Interviewer: The target is a DUF5655 domain-containing protein from Spirochaetia.

Target sequence: MDIQTFFASFPESYKIYLVVNEVIDALGPSVVQITTSQIRYTASHHFAYLWIPGRYQKGRVAPLVLSIPLPYVDATVEWKEVVEVSPKVFMHHKELWTSSDLDHRLVHILRSSYAQ

Starting nanobody, numbered sequentially like the target: QVQLQESGGGLVQPGGSLRLSCAASGFDGSIDATGWFRQAPGKEREFVAASNSGQTYINYADSVKGRFTISTDNAKNTVYLQMNSLNSGDTAVYYCAALQLKRRRGRFKPYETYWGQGTQVTVSS

The predicted pose of the binder on its target:
């Protein structure tokens, strides 16, 4: 699946994705995998995920979610949800209603995940 | 009944130091992460410092890095913020936060965030 197909029905999500993807590219080399459900970024490990809540939920939902796995629970960002998905792997979910929600602190955490 | 109680705020001259404390009580189980936030009049609450429970992952806001140190005394269930080289930009109400993951039979479980009532720090000559 390609980027155009993934965002075909979600132009507002695509606008935010462009900013997020540019930030992720600036972290360094990574491999991108796109499925019907998500975009996954991989370097030394899977360090970031993007997905569209509106694909699965009706009503007013965020255009995009950035999910960041960390080996610790982070308190620097006000996360929508934090889940321990396996021992010592904590998935942190941040709703992105606009590209400005990708702020300095969120970028710092994204870089921390990339460097793991 | 979970409580976070900040203390140690007050009036200090520029260049001075303060040590904030945040006493945690009533938690059922361990705290997974702690942090300090602050809010100046007319501004949004901003991040200051955070640490995971093991103190192996510590983050600071750029504006306080090198001047502030977060630490924990597990025996007292207390989180500290050592603030050095204070300036007028540090004047704010400081809030302690604690994050605790709730575990349920392998299902996804929302974490809970707890906030203290705040302690005032005022830096003035």

Designer: All structures and outcomes here are computed predictions, not measurements.

Interviewer: In the binder's CDR3 loop, Phe108 rests against target Val83 and Pro110 grazes target Glu81. Would Phe108Leu with Pro110Leu strengthen the grip?

Designer: Yes, predicted binding strengthens, and this becomes the template. Leu108 meets target Val83 and Val85, Leu110 packs against target Glu81, and binder Lys109 gains a backbone hydrogen bond with target Glu84. Removing proline's constraint may let the loop lie along this target strand, though either mutation could be responsible.

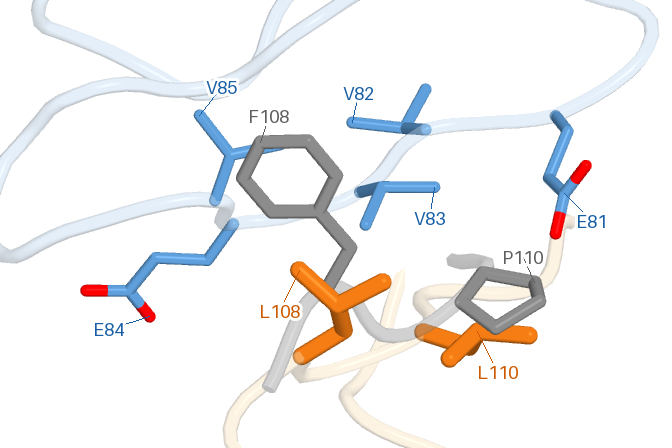
Phe108Leu and Pro110Leu beside target Glu81 to Val85, with old side chains gray, new ones orange and target residues blue. Throughout, dashed lines are the polar contacts of just the one model drawn; only those that persist from model to model count as bonds in the text.

Interviewer: Binder Asn52, in CDR2, brushes target Tyr72 and Val73, while Leu108 contacts target Val83 and Val85. How do Asn52Val and Leu108Ile alter recognition?

Designer: Predicted recognition worsens sharply, with no reliable binding arrangement. Both new side chains branch close to the backbone, which might hinder the loops' fit.

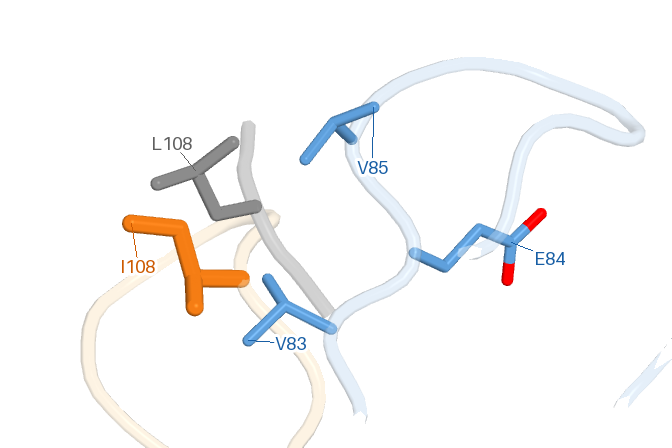
Leu108Ile near target Val83, Glu84 and Val85.

Interviewer: In CDR3, Leu99 contacts target Val73, Ala75 and Val82, and Arg107 skims target Glu84. What is your best estimate for Leu99His with Arg107Asn?

Designer: Binding weakens, by this estimate. His99 loses target Val82, Asn107 makes little contact, and binder Asp32 leaves target Val73. Polar histidine may suit this hydrophobic patch poorly, though the lost positive charge could also matter.

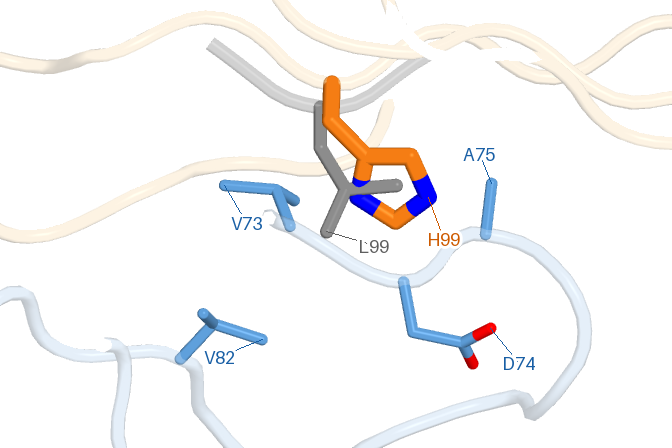
Leu99His with target Val73, Ala75 and Val82.

Interviewer: Gln55 in CDR2 has no lasting contact, while Lys109 holds target Glu84 by packing, a backbone hydrogen bond and a salt bridge. Would Gln55Gly with Lys109Arg make a stronger or weaker binder?

Designer: Weaker, as modelled. Gly55 stays uninvolved. Arg109 keeps the packing and backbone bond but loses the salt bridge, and binder Tyr111 loses its hydrogen bond to the same glutamate. Side-chain shape may matter here as well as charge.

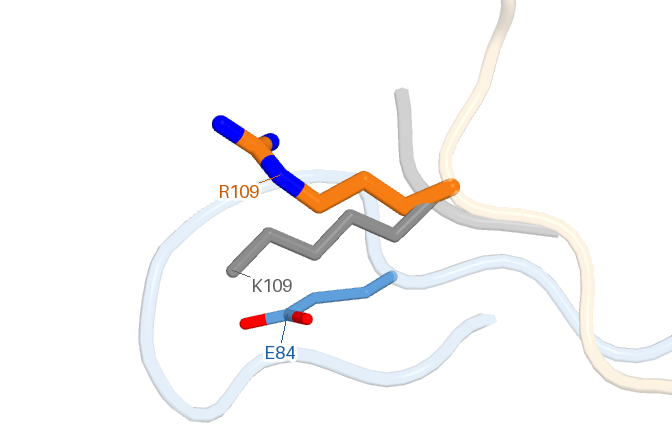
Lys109Arg beside target Glu84.

Interviewer: Ala50 in CDR2 sits against target Ala75 and Thr76, and Lys109 pairs with target Glu84. Would Ala50Gln with Lys109Tyr tighten the grip?

Designer: No, the predicted grip is far weaker, and the binder's placement is uncertain. Glutamine may crowd a space that fits alanine, and tyrosine cannot form a salt bridge.

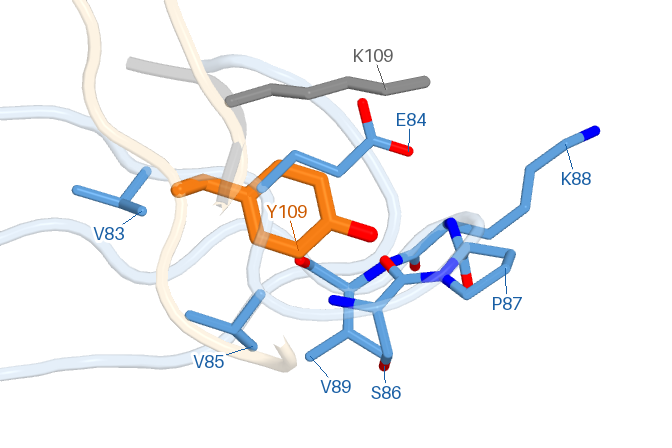
Lys109Tyr overlaid on the template's pose, near target Val83 to Val89.

Interviewer: Ala33 in CDR1 contacts target Val73, and Asn52 lightly touches target Tyr72 and Val73. What do Ala33Leu and Asn52Tyr do to recognition?

Designer: It deteriorates greatly in the prediction, leaving no dependable pose. Both mutations add bulk beside the same target loop, where there may be little room.

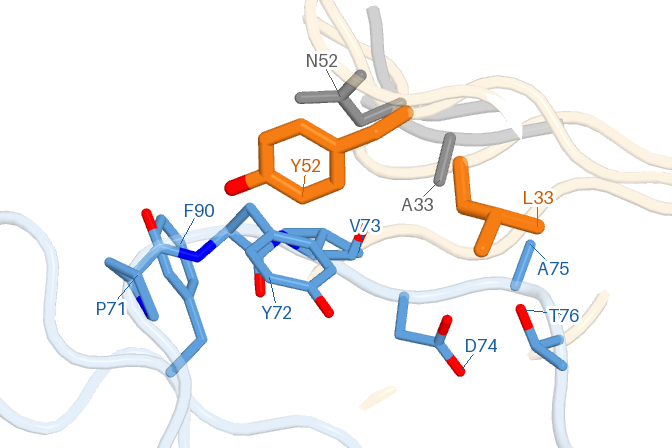
Ala33Leu and Asn52Tyr overlaid on the template's pose, near target Pro71 to Thr76.

Interviewer: Leu108 lies on target Val83 and Val85. Tyr111, also in CDR3, packs against target Val73, Val82 and Phe90, and hydrogen-bonds to Val82's backbone and Glu84. Do you expect Leu108Val with Tyr111Arg to strengthen, weaken or preserve binding?

Designer: I expect it to weaken greatly, as no convincing complex emerges. Arginine could bring charge into a hydrophobic patch, and valine has less reach than leucine.

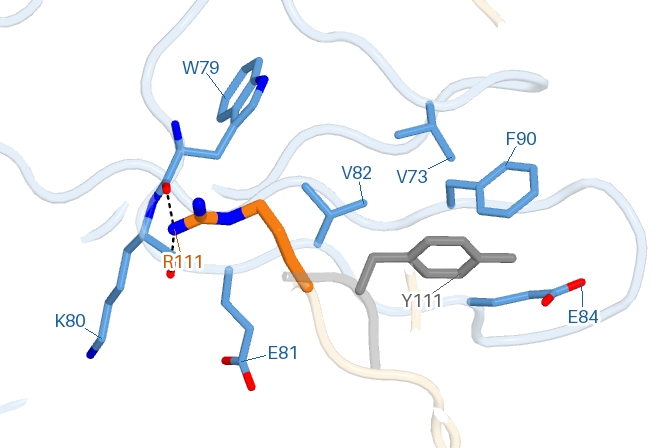
Tyr111Arg near target Val73, Val82, Glu84 and Phe90.

Interviewer: Lys109 binds target Glu84, and Leu110 leans on target Glu81. With Lys109His and Leu110Val, is the binder stronger or weaker?

Designer: Much weaker in the prediction, without a settled position. Histidine is shorter than lysine and mostly uncharged, so it probably cannot sustain the salt bridge. Valine may also give up packing.

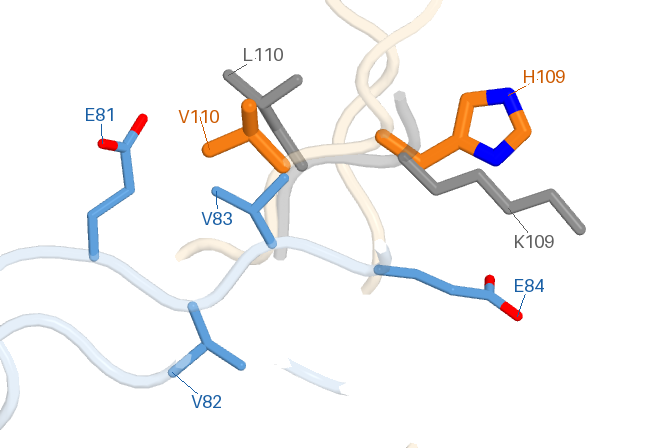
Lys109His and Leu110Val beside target Glu81 to Glu84.

Interviewer: Leu99 contacts target Val73, Ala75 and Val82, while Thr113 in CDR3 has no steady partner. Would Leu99Val with Thr113Lys strengthen the hold?

Designer: Yes, the computed hold strengthens, and both join the template. Val99 only grazes target Val73 and Ala75, and Lys113 brushes target Val77 and Glu78. Binder Asn52, Tyr57 and Leu101 regain packing on target Tyr72, Pro71 and Val73 respectively, while Leu108 loses its valine contacts. The smaller residue may let the binder reseat, and lysine may complement the acidic surface.

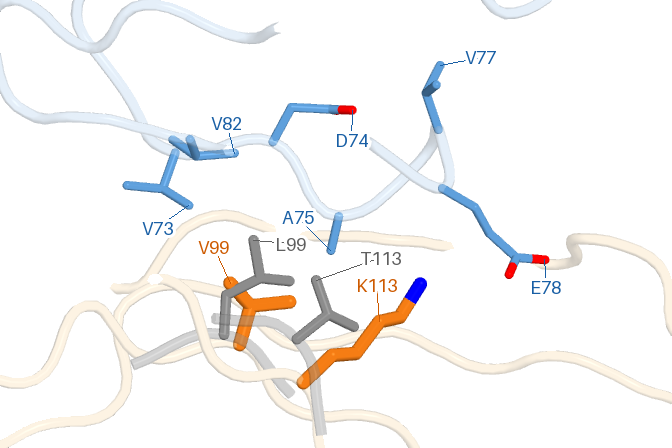
Leu99Val and Thr113Lys near target Val73, Ala75, Val77 and Glu78.

Interviewer: Ala33 touches target Val73, and Tyr57 in CDR2 lies against target Pro71 and Tyr72. How does recognition change with Ala33Asn and Tyr57Trp?

Designer: It is predicted to worsen markedly, with no trustworthy pose. Asparagine puts a polar group beside a hydrophobic valine, and tryptophan may be too broad for tyrosine's place.

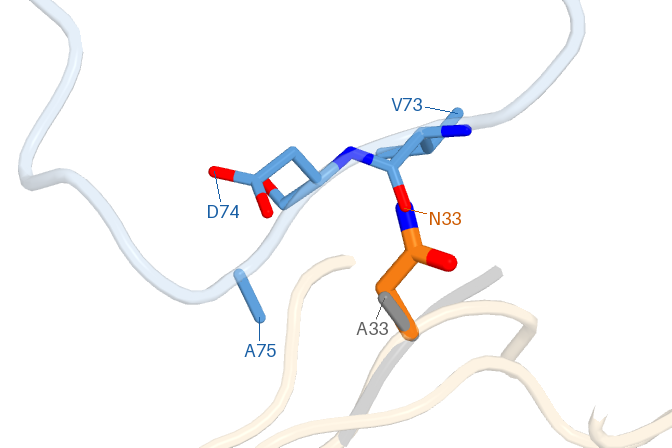
Ala33Asn overlaid on the template's pose, beside target Val73, Asp74 and Ala75.

Interviewer: Val99 skims target Val73 and Ala75, and Leu101 in CDR3 nestles against target Val73, Val82 and Phe90. What is your estimate for Val99Ile with Leu101Phe?

Designer: Far weaker binding, by this estimate, and no clear placement. Both remain hydrophobic but grow, so together they may overfill the patch.

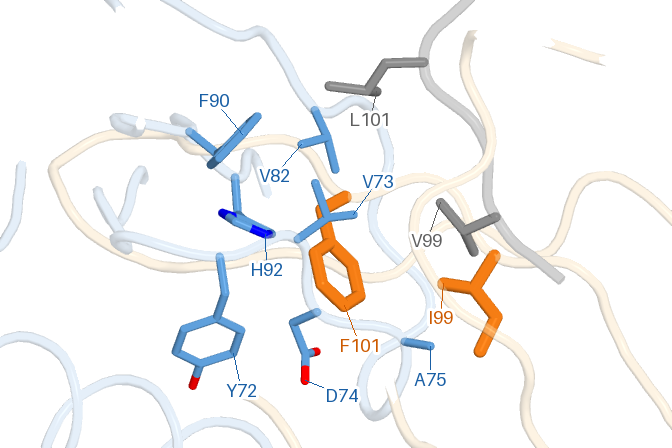
Val99Ile and Leu101Phe overlaid on the template's pose, near target Val73, Val82 and Phe90.

Interviewer: Lys102 in CDR3 has no persistent contact, and Tyr111 now packs against target Trp79, Glu81 and Val82. Would you call the binder stronger or weaker with Lys102Thr and Tyr111Ser?

Designer: Neither; predicted binding is comparable, so the template stays. Thr102 remains free, while Ser111 packs on target Val82 and hydrogen-bonds to its backbone. Binder Lys109 regains its backbone bond with target Glu84, and binder Arg104 forms a salt bridge with target Glu81. These gains may offset the lost aromatic packing.

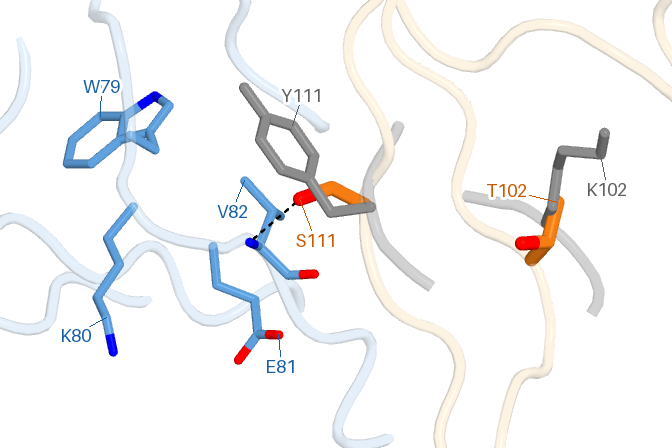
Tyr111Ser and Lys102Thr, shown with target Trp79 to Val82.

Interviewer: Asp32 in CDR1 rests on target Val73, and Lys109 makes a salt bridge with target Glu84. Would Asp32Glu with Lys109Leu improve the grip?

Designer: No, the modelled grip weakens greatly. Glu32 keeps its contact, but Leu109 hardly reaches target Val82 or Glu84. The missing salt bridge is the likeliest cause, despite new binder contacts from Val99 and Lys113 to target Ala75.

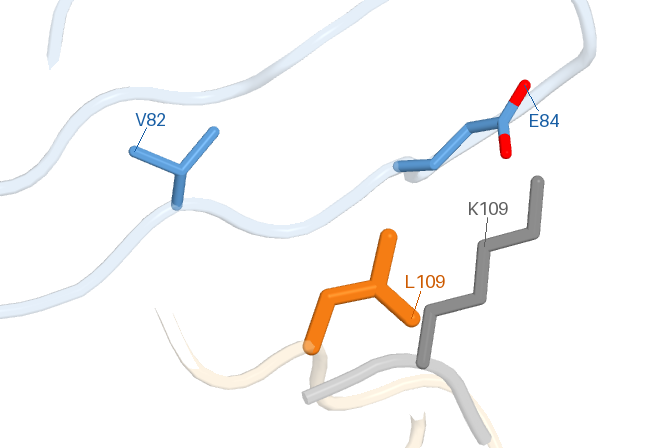
Lys109Leu near target Val82 and Glu84.

Interviewer: Thr34 in CDR1 grazes target Ala75, and Tyr111 lies against target Trp79, Glu81 and Val82. How do Thr34Tyr and Tyr111Ser affect recognition?

Designer: Predicted recognition improves, and both enter the template. Ser111 again hydrogen-bonds to target Val82's backbone, and binder Lys109 gains packing and a backbone bond with target Glu84. A small residue at 111 may let the backbones pair closely. Tyr34 still only grazes target Ala75, so the contacts don't explain why this pair outperforms the earlier serine variant.

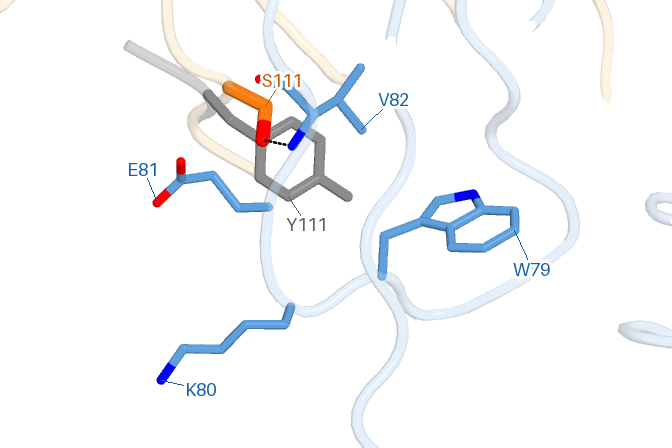
Tyr111Ser beside target Trp79 to Val82.

Interviewer: Leu101 packs against target Val73, Val82 and Phe90, while Lys113 lightly touches target Ala75, Val77 and Glu78. Your best estimate for Leu101Glu with Lys113Gly?

Designer: Binding is estimated to fall steeply, with no credible pose. Glutamate would bury a charge among hydrophobic side chains, and glycine removes a positive charge near an acidic loop.

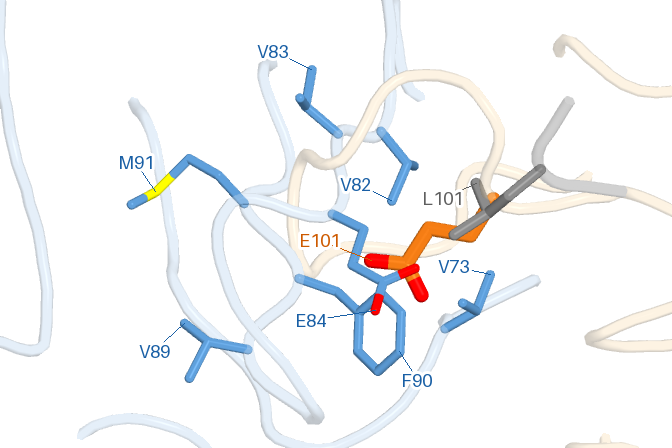
Leu101Glu overlaid on the template's pose, near target Val73, Val82 and Phe90.

Interviewer: Gly29 in CDR1 makes no stable contact, and Ser111 bonds to target Val82's backbone. Do Gly29Leu and Ser111Phe give a stronger or weaker binder?

Designer: Far weaker, as computed, and the pose is unresolved. Phenylalanine lacks serine's hydroxyl and may obstruct backbone pairing, while losing glycine could strain CDR1.

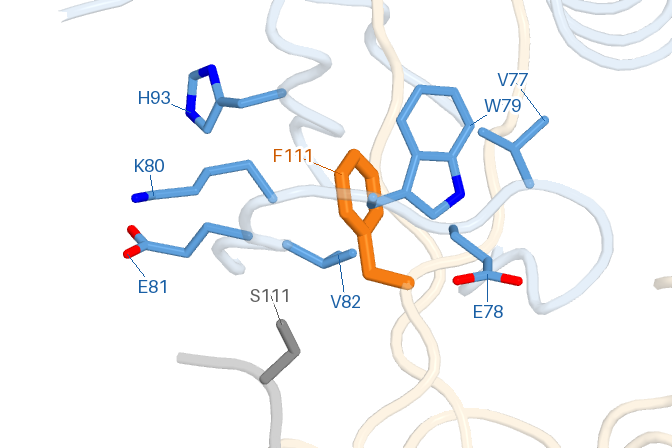
Ser111Phe overlaid on the template's pose, near target Trp79, Glu81 and Val82.

Interviewer: Asp32 contacts target Val73, and Ser111 is hydrogen-bonded to target Val82. Would Asp32Asn with Ser111Phe strengthen the grip?

Designer: No, the predicted grip weakens. Asn32 keeps its contact, and Phe111 packs against target Trp79, Glu81 and Val82, as tyrosine did. But the backbone bonds from binder positions 109 and 111 disappear, suggesting that the ring keeps the backbones apart.

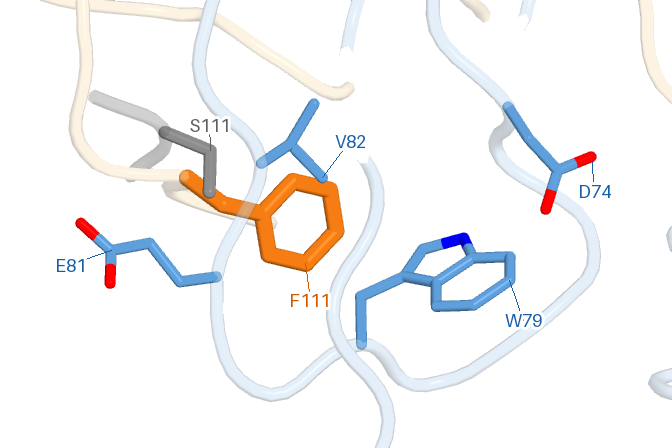
Ser111Phe with target Trp79, Glu81 and Val82.

Interviewer: Which design comes out best overall?

Designer: The template carrying Thr34Tyr, Leu99Val, Phe108Leu, Pro110Leu, Tyr111Ser and Thr113Lys. It is predicted to bind far better than the start, with a confidently modelled interface.

Final sequence: QVQLQESGGGLVQPGGSLRLSCAASGFDGSIDAYGWFRQAPGKEREFVAASNSGQTYINYADSVKGRFTISTDNAKNTVYLQMNSLNSGDTAVYYCAAVQLKRRRGRLKLSEKYWGQGTQVTVSS

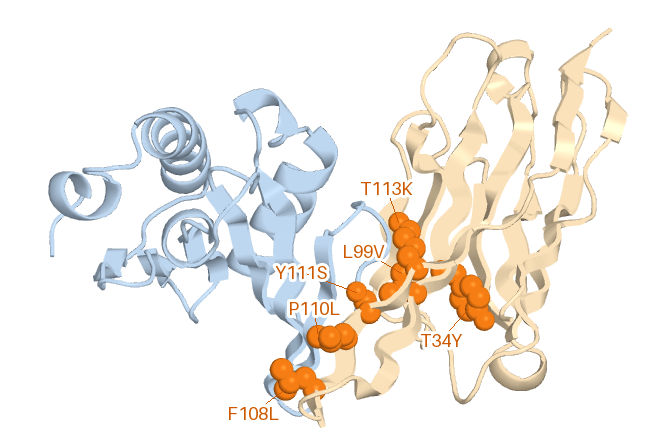
The final complex, target pale blue and binder pale orange, with side chains that differ from the start as orange spheres.

Interviewer: What does this target want from a binder?

Designer: The predictions favor CDR3 lying along the target's Glu81 to Glu84 strand. That means lysine at binder 109 for target Glu84, leucine at 110 against target Glu81 and Val83, and a small hydrogen-bonding serine at 111 for target Val82. They also favor moderate hydrophobic side chains, with binder Leu101 against target Val73, Val82 and Phe90, and Val99 alongside.

On the target's Pro71 to Thr76 loop, they favor small binder residues at 33 and 50, with Asp32, Asn52 and Tyr57 packing nearby and Asn59 hydrogen-bonding to target Thr76 and His108. In the binder's framework, Arg45 pairs with target Glu78, and Phe47 meets target Thr76 and Arg105.

They argue against replacing binder Lys109, putting charge into the hydrophobic patch, or enlarging binder positions 33, 50, 52 and 101. Since the mutations come in pairs, each single-position preference remains an inference.